The binder covers an arginine-rich surface of the ribonuclease P protein component from Candidatus Aquiluna sp. UB-MaderosW2red. This surface spans helices, strands and a loop near the N-terminus, with hydrophobic side chains among the positive charges.

Target sequence: MLSRGFRLTGGDEIREVVKLGLRTSNQHLTLHYMISEQPKFAIVVSRAVGGAVQRNLLKRRARSAIFEIMSVQPVGLNAVLRLRPGSAKASYAEFLTSISALIKKATQ

Starting sequence of the 78-residue minibinder: MRKLSYEEVKEVMEEVAEKYAEKLYRVDEDDFWLVQLEINLEVKDKLAEGGKLPFDDEIQDLFNDIFDEVWEEIKEAQ

Computed backbone of the complex, before any changes:
């Protein structure tokens, strides 16, 4: 459940981040975010990415990337990551860099 | 918290998604996912009778799969 400790699961919190938060994006994802005391992330995969197997694979990679980033330098965000179709073609390393870059931008 | 069946979720999803159908047709990809998310959260709220239902990965995955089916059906009915 450690990977579950960074999860944003409250409907009201998700609505708040999406409706009132800031946005930043790149070719792989859009990050909706608000500064918070605890790192909490929800992941949504674009329907254009493909079927359920492909979408679940990308969610797992995104969670692994978030865990890795937070293990190095935890930052307090309530965030929703929307994975775009371009992320399906990225290597894990490219994906990790892409997520890290947006998180850095959000917390500057 | 009771187990949610595919058919139980689909019934509520049909009701909620129909309310947003015109908006879903008008919006671009970025706004489409926002409307889809709102539909899913509204379905969650309706199904959470007498308690809270967390919008975790399992619920998100189930709702998104059902939404894809429901949206295709709405489009075919046009």
């Amino acid at each position: 459940m450690l990977s579950r400790g960074f999860r944003l699961t409250g409907g009201d919190e998700i609505r708040e981040v999406v409706k009132l938060g800031l946005r930043t994006s790149n070719q792989h994802l859009t990050l909706h975010y608000m500064i918070s005391e605890q790192p909490k992330f929800a992941i949504v995969v674009s329907r254009a990415v493909g079927g359920a197997v492909q979408r679940n694979l990308l969610k797992r990679r995104a969670r692994s990337a978030i865990f890795e980033i937070m293990s190095v330098q935890p930052v307090g965000l309530n965030a929703v990551l929307r994975l775009r179709p371009g992320s399906a073609k990225a290597s894990y390393a490219e994906f990790l860099t892409s997520i890290s870059a947006l998180i850095k931008k959000a917390t500057q | 918290m009771r187990k949610l069946s595919y058919e139980e979720v689909k019934e509520v999803m049909e009701e909620v998604a129909e309310k947003y159908a015109e908006k879903l047709y008008r919006v671009d990809e970025d706004d489409f996912w926002l409307v889809q998310l709102e539909i899913n959260l509204e379905v969650k709220d309706k199904l959470a009778e007498g308690g809270k239902l967390p919008f975790d990965d399992e619920i998100q995955d189930l709702f998104n799969d059902i939404f894809d089916e429901v949206w295709e059906e709405i489009k075919e009915a046009q």

All structures and outcomes here are predicted by computation, and none is measured.

At the start, the binder's second helix lays Trp33, Leu34 and Leu37 against a patch that includes the target's Ile14, Val18 and Val44. The binder's Phe55, in the following loop, hydrogen-bonds backbone to backbone with the target's Thr9, and aspartates on the third helix pair with target arginines and a lysine. Each step mutates the binder and is compared with the baseline, the best design up to that point.

Q: What does p.Glu42Asn do in the binder's second helix?

A: It ranks better and becomes the baseline. Glu42 only grazes the target's Arg15, whereas Asn42 hydrogen-bonds to it, so a shorter, neutral amide appears to fit this spot. Elsewhere, the binder's Gln60 gains a hydrogen bond to the backbone of the target's Ile43, while the binder's Asp68 loses its salt bridge to the target's Arg55.

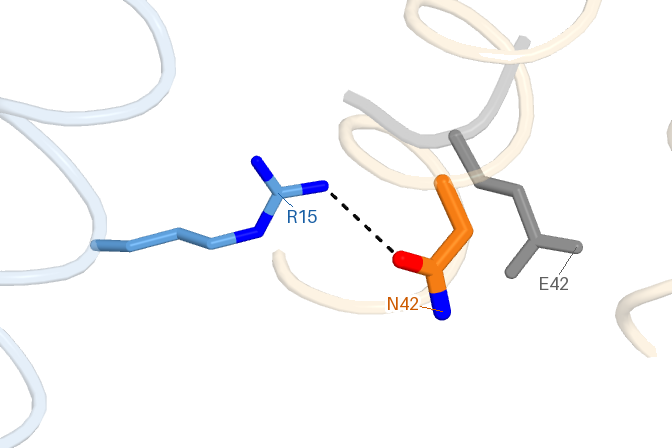
The p.Glu42Asn site and the target's Arg15, with the old side chain gray, the new one orange and target residues blue. These views use one predicted model apiece and draw its polar contacts as dashes; the text counts only contacts that most of the models share.

Q: How does p.Lys44Arg, in the same helix, compare?

A: The design ranks worse, and the baseline stays. Either side chain merely brushes the target's Gly11, yet the new hydrogen bonds from the binder's Asn42 and Gln60 disappear. Arginine may subtly disturb how the binder sits, though its own contacts do not show how.

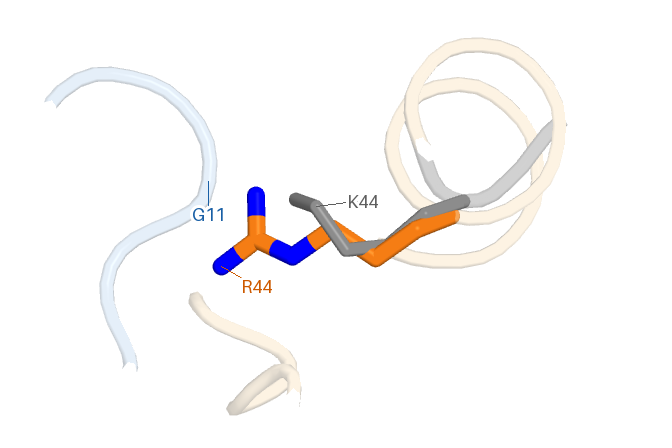
The p.Lys44Arg site with the target's Gly11.

Q: What happens with p.Asp45Ser/p.Gln60Tyr/p.Asp61Phe/p.Asp68Val?

A: This ranks far worse and is dropped. In the baseline, the binder's Asp45, Asp61 and Asp68 form salt bridges with the target's Arg15, Lys59 and Arg47, respectively, and Gln60 bonds to the target's backbone. The variant has no reliable predicted placement. Stripping negative charge from opposite a basic surface is a plausible cause, but no single mutation can be blamed.

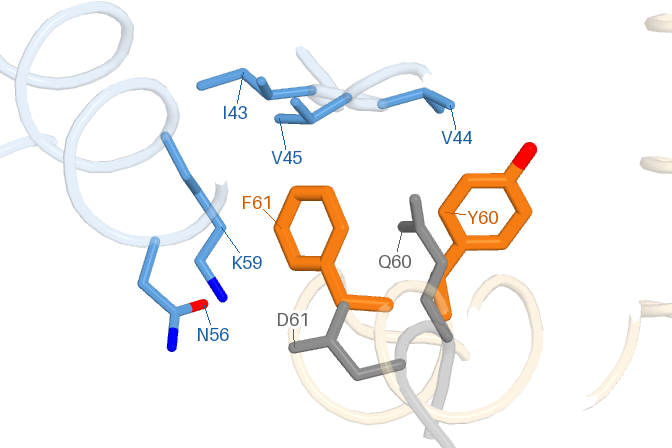
The p.Asp61Phe and p.Gln60Tyr sites with the target's Ile43, Val44, Val45, Asn56 and Lys59.

Q: And p.Leu37Phe/p.Asp68Gln, one in the second helix and one in the third?

A: The pair ranks far worse, leaving the baseline in place. The binder's Leu37 rests against the target's Val18, and Asp68 pairs with the target's Arg47. After mutation, the prediction cannot settle on a complex. Phenylalanine may crowd the hydrophobic patch, glutamine cannot form a salt bridge, and either could matter.

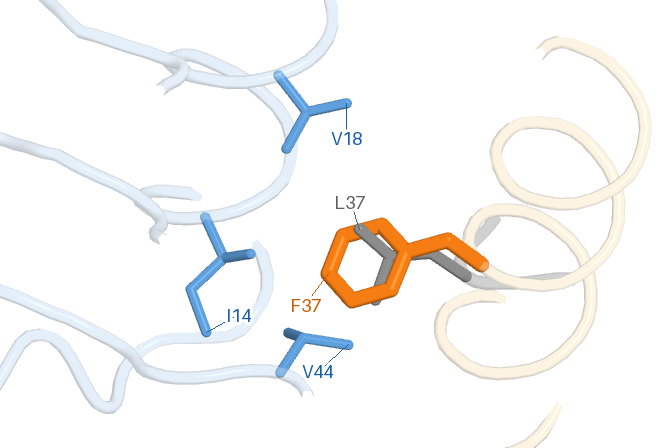
The p.Leu37Phe site with the target's Ile14, Val18 and Val44.

Q: Where does p.Leu41Val/p.Lys44Tyr/p.Pro54Leu/p.Asp65Asn land?

A: It ranks far worse and is set aside. The binder's Leu41 lies against the target's Arg15 and shares a backbone hydrogen bond with it, while Asp65 here pairs with the target's Arg47. Lys44 and Pro54 only skim the target. The variant cannot be placed with confidence; valine's shorter reach and weaker helix preference are among several possible reasons.

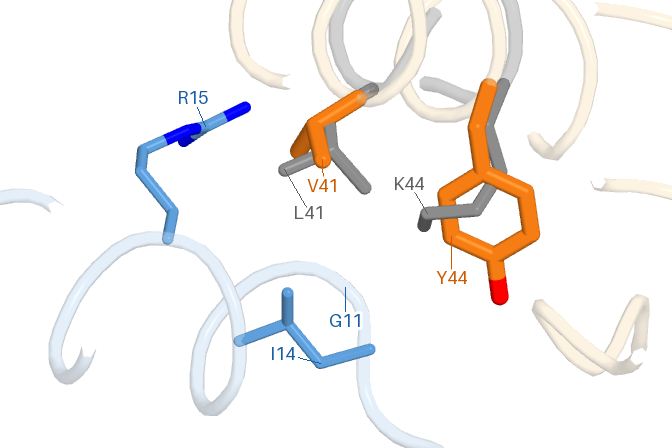
The p.Leu41Val and p.Lys44Tyr sites with the target's Gly11, Ile14 and Arg15.

Q: What if position 42 changes again, through p.Asn42Phe?

A: Alone, this mutation ranks far worse, so Asn42 stays. Phenylalanine's side chain cannot make asparagine's hydrogen bond to the target's Arg15, and no dependable complex emerges. Since glutamate is tolerated here without that bond, the ring's bulk or hydrophobicity is probably part of the problem.

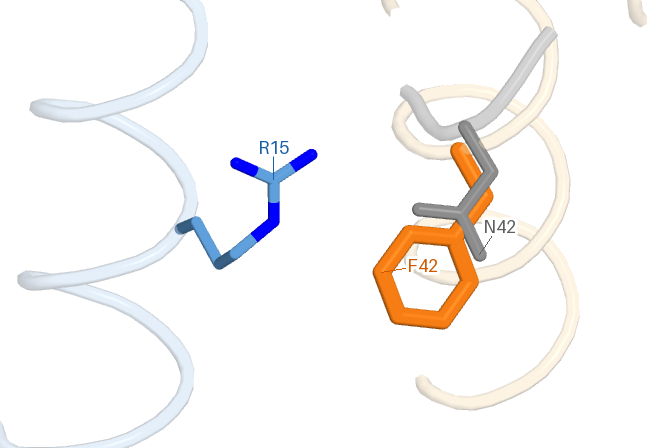
The p.Asn42Phe site with the target's Arg15.

Q: How do the smaller side chains of p.Leu37Val/p.Pro54Ala fare?

A: They rank far worse and are not kept. The binder's Leu37 normally meets the target's Val18, and Pro54 grazes the target's Thr9, but the variant's position is uncertain. Valine may underfill the patch, or alanine may loosen a loop that proline stiffens.

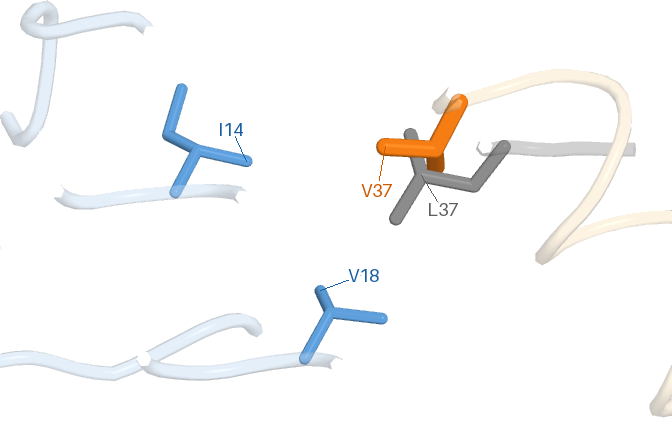
The p.Leu37Val site with the target's Ile14 and Val18.

Q: What comes of p.Lys44Leu/p.Phe55Arg?

A: The result ranks worse, and the baseline holds. The binder's Phe55 covers the target's Ile14 and bonds to the backbone of Thr9; Arg55 in its place makes a backbone hydrogen bond with the target's Arg7 instead. Leu44 makes no lasting contact. The binder shifts, and its Leu41 and Asn42 lose their hydrogen bonds to the target's Arg15. Replacing a hydrophobic anchor with a positive charge is the likelier cause.

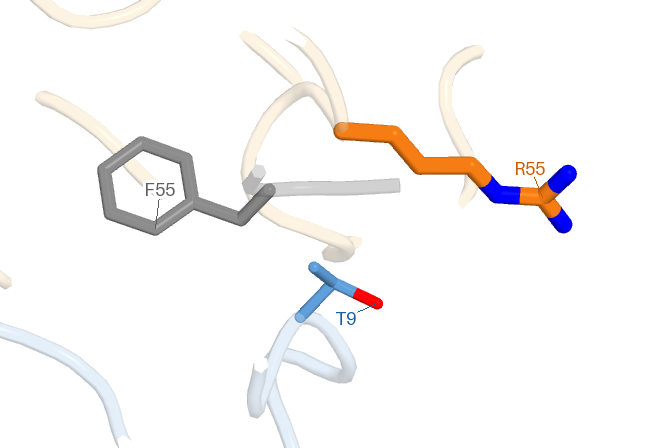
The p.Phe55Arg site with the target's Thr9, the old binder overlaid on the new pose.

Q: What about p.Asp30Ser/p.Glu38Arg/p.Asp45Phe/p.Pro54Ile?

A: This combination ranks far worse and is discarded. The binder's Glu38 pairs with the target's Arg15 and Lys19, and Asp45 also pairs with Arg15; Asp30 and Pro54 make only glancing contact. No convincing complex is predicted. Arg38 would bring like charges together while Phe45 removes a compensating acid, although the effects cannot be separated.

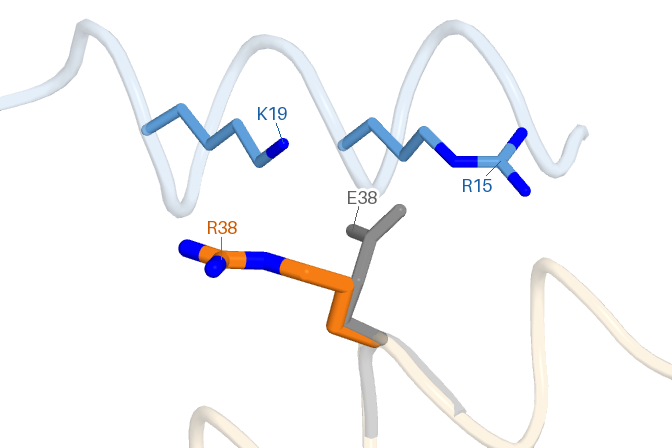
The p.Glu38Arg site with the target's Arg15 and Lys19, the variant overlaid on the earlier design's pose.

Q: Does p.Gln36Glu, in the second helix, make a difference?

A: It ranks better and is carried forward. Gln36 has no consistent partner, but Glu36 forms a salt bridge with the target's Arg47. The side chains are almost the same shape, which points to charge as the reason. The gain comes even though the binder's Glu38 loses its pairing with the target's Lys19.

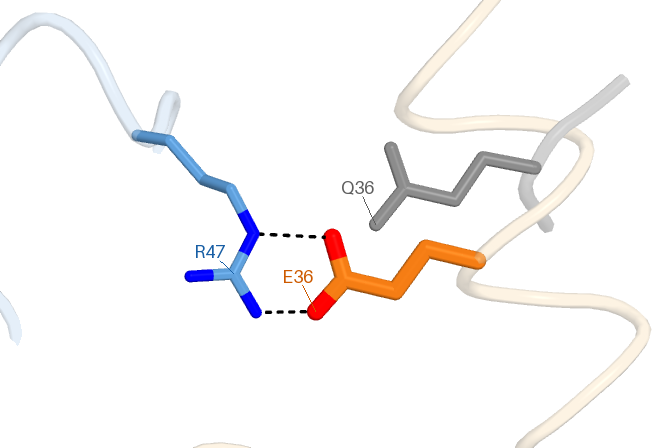
The p.Gln36Glu site with the target's Arg47.

Q: How does p.Glu36Phe do at that position?

A: Phenylalanine ranks far worse, so glutamate remains. The ring does lie against the target's Arg47, but the salt bridge is gone, and a new one between the binder's Asp30 and the target's Arg82 does not compensate. This position seems to favor charge pairing over aromatic packing.

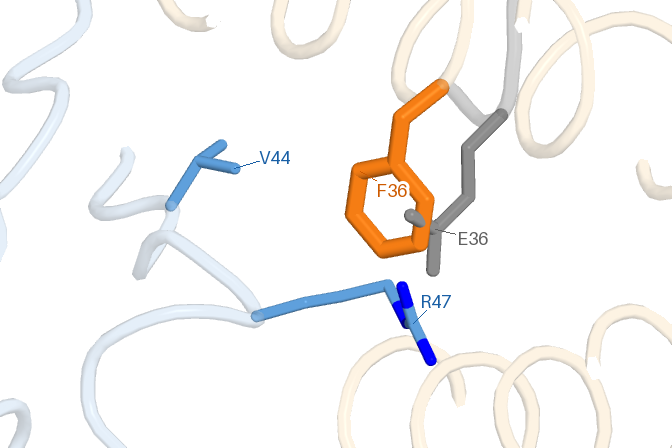
The p.Glu36Phe site with the target's Val44 and Arg47.

Q: What follows from p.Lys19Glu/p.Lys44Leu, in the first and second helices?

A: Together they rank better, and both join the baseline. Neither new residue touches the target consistently, so contacts do not explain the gain. Making the binder more negative may suit its basic partner. Leu44's presence here also strengthens the suspicion that p.Phe55Arg causes the earlier setback.

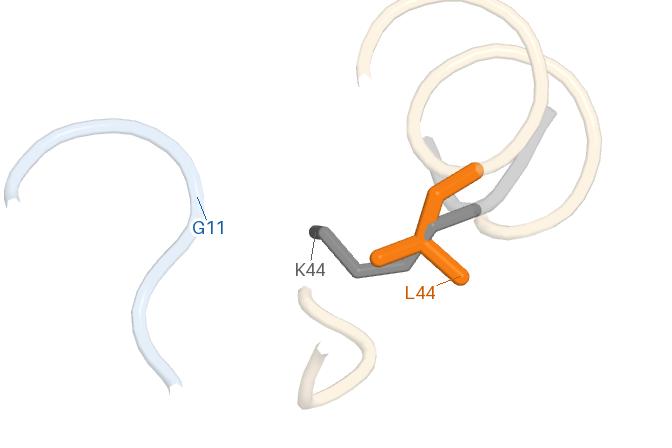
The p.Lys44Leu site with the target's Gly11.

Q: What is the effect of p.Asp30Glu, in the second helix?

A: It ranks about the same and is not adopted. Asp30 brushes the target's Arg82, and the longer Glu30 brushes Arg84 as well. Neither forms a salt bridge here, so the extra reach seems to add little.

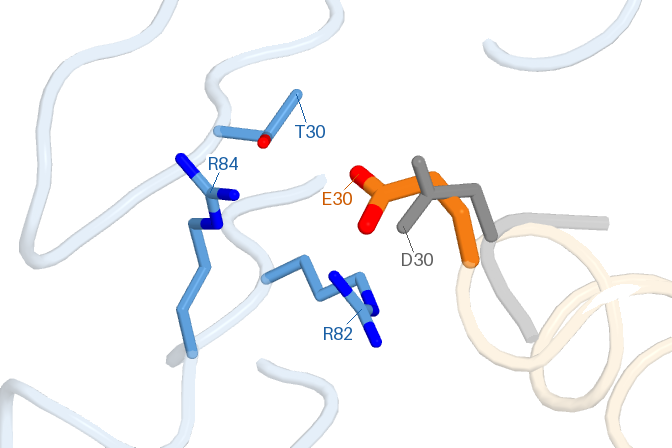
The p.Asp30Glu site with the target's Thr30, Arg82 and Arg84.

Q: How does p.Phe55Arg/p.Gln60Ile turn out?

A: The variant ranks far worse, and the baseline is unchanged. The binder's Arg55 only skims the target's N-terminal region, giving up phenylalanine's contacts with Thr9 and Ile14. Ile60's side chain cannot reproduce glutamine's hydrogen bonds to the target's Lys59 and Ile43 backbone. Both losses probably contribute.

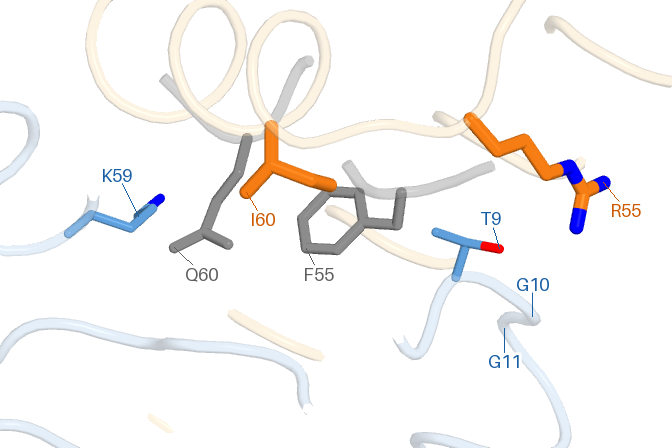
The p.Phe55Arg and p.Gln60Ile sites with the target's Thr9, Gly10, Gly11 and Lys59, the old binder overlaid on the new pose.

Q: Where does p.Leu34Ile/p.Asp45Ala/p.Phe55Leu/p.Asp68Glu stand?

A: It ranks worse and is left behind. The binder's Ile34 still meets the target's Val18, and Leu55 preserves the contacts with the target's Thr9 and Ile14. However, Ala45 loses the salt bridge to the target's Arg15, and Glu68 keeps the one to the target's Arg47 but not to Arg55. The lost charge pairs are the most visible explanation, though neither is tested alone.

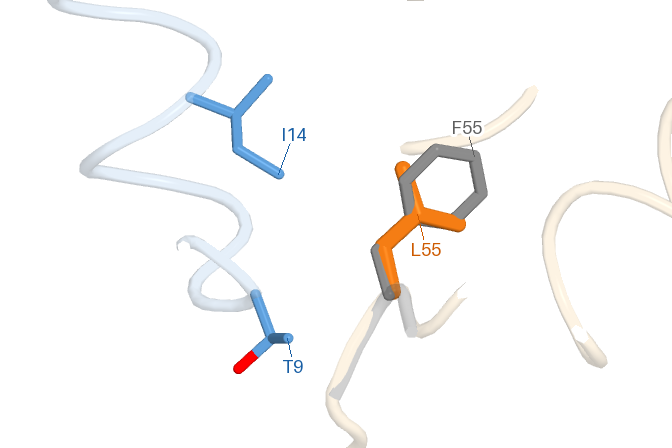
The p.Phe55Leu site with the target's Thr9 and Ile14.

Q: What does p.Asp65Ala do in the third helix?

A: The ranking is essentially level, so the baseline keeps aspartate. In this design Asp65 only grazes the target's Ala52 and Arg55, and alanine makes no regular contact. An acid without a firm partner appears dispensable.

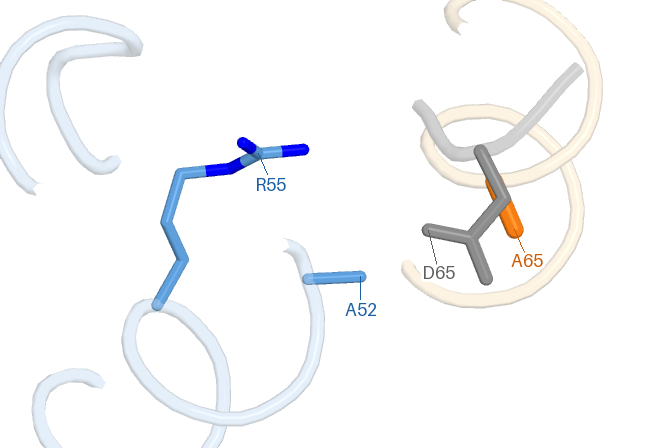
The p.Asp65Ala site with the target's Ala52 and Arg55.

Q: And the same mutation within p.Glu7Lys/p.Tyr20Asn/p.Asn40Gln/p.Asp65Ala?

A: This set ranks better and becomes the baseline. The binder's positions 7, 20 and 40 have no stable target contact before or after, and Ala65 just brushes the target's Ala52. The binder's Asp57 gains a backbone hydrogen bond with the target's Lys59. Since p.Asp65Ala alone is neutral, the other mutations probably contribute indirectly, but the contacts do not reveal how.

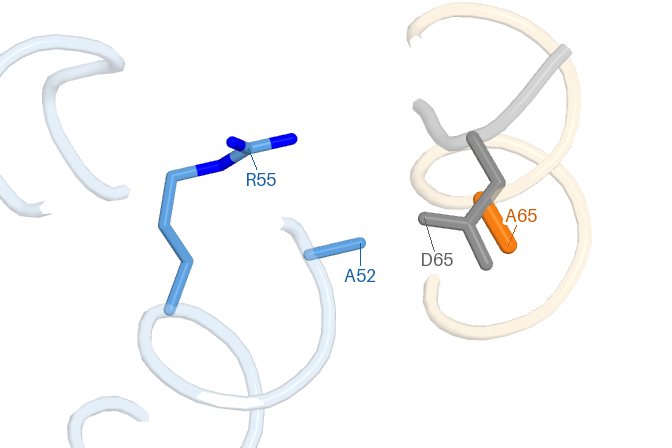
The p.Asp65Ala site in this combination, with the target's Ala52 and Arg55.

Q: What happens when p.Phe32Pro enters the second helix?

A: The design ranks far worse, and Phe32 is retained. Its ring lies against the target's Arg47, a contact proline loses. The binder moves, separating its Trp33 from the target's His32 and its Asp57 from the target's Arg7. Proline lacks a backbone NH and may also distort the helix.

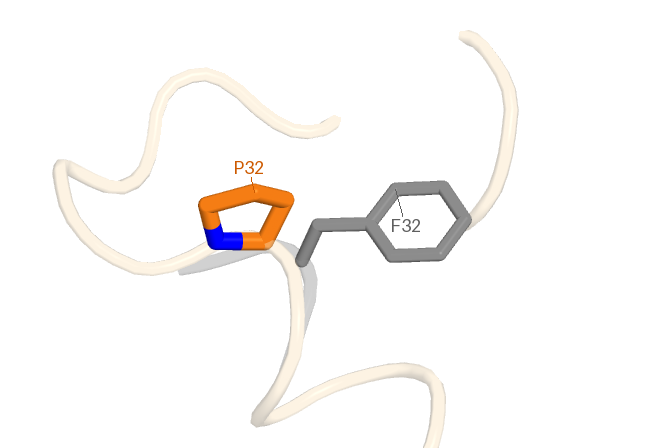
The p.Phe32Pro site, with the old binder overlaid on the new pose and no target residue near enough to draw.

Q: How does the charge reversal p.Asp56Lys fare in the binder's loop?

A: It ranks much the same and is not taken up. Both residues make only slight contact with the target's Thr9, which suggests that charge matters little at this position.

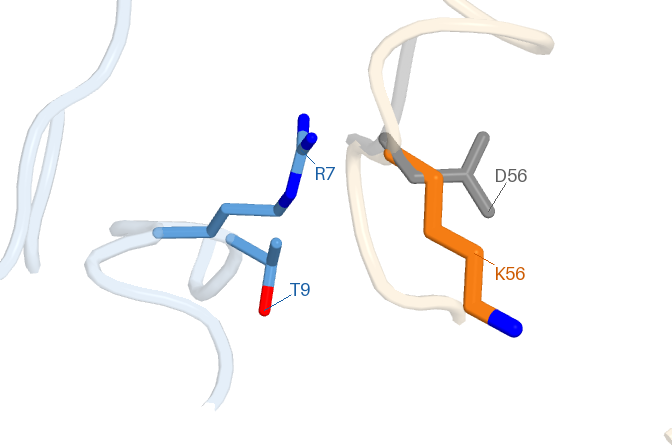
The p.Asp56Lys site with the target's Arg7 and Thr9.

The best design overall carries p.Glu7Lys/p.Lys19Glu/p.Tyr20Asn/p.Gln36Glu/p.Asn40Gln/p.Glu42Asn/p.Lys44Leu/p.Asp65Ala. It ranks far better than the start, and its interface is predicted with confidence.

Final sequence: MRKLSYKEVKEVMEEVAEENAEKLYRVDEDDFWLVELEIQLNVLDKLAEGGKLPFDDEIQDLFNAIFDEVWEEIKEAQ

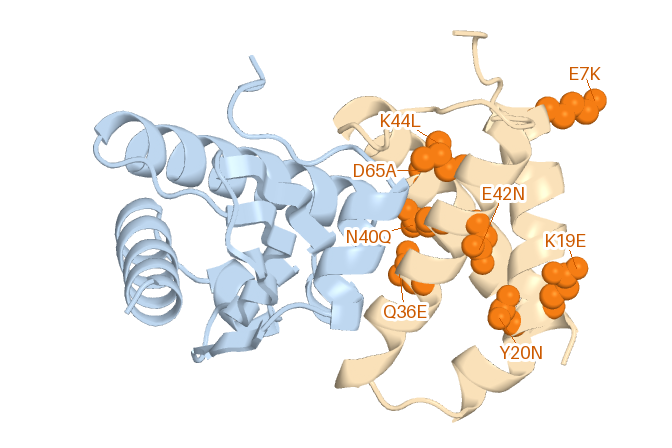
The whole final complex, with the target pale blue, the binder pale orange and side chains that differ from the start as orange spheres.

For this target, the predictions favor hydrophobic anchors among well-placed polar groups. The binder's Trp33 meets the target's Val18, His32, Val44 and Arg82, its Leu41 and Phe55 cover Ile14, and its Phe32 and Phe67 lie against Arg47. The clearest single gains come from a small amide at binder position 42, facing Arg15, and an acid at 36, facing Arg47.

The modelled interface also uses the binder's Asp45 against the target's Arg15, Asp57 against Arg7, Lys59 and Arg63, Asp61 against Lys59 and Arg60, and Asp68 against Arg47 and Arg55. The binder's Gln60 and Asn64 add hydrogen bonds to the target's Ile43 backbone and Asn56, respectively. Binder positions 30, 56 and 65 tolerate the single mutations tried.

The predictions disfavor phenylalanine at binder positions 36 and 42, proline at 32 and arginine at 44. On evidence from combined mutations only, they also argue against arginine at 55, resizing Leu37 and removing acids that hold firm salt bridges.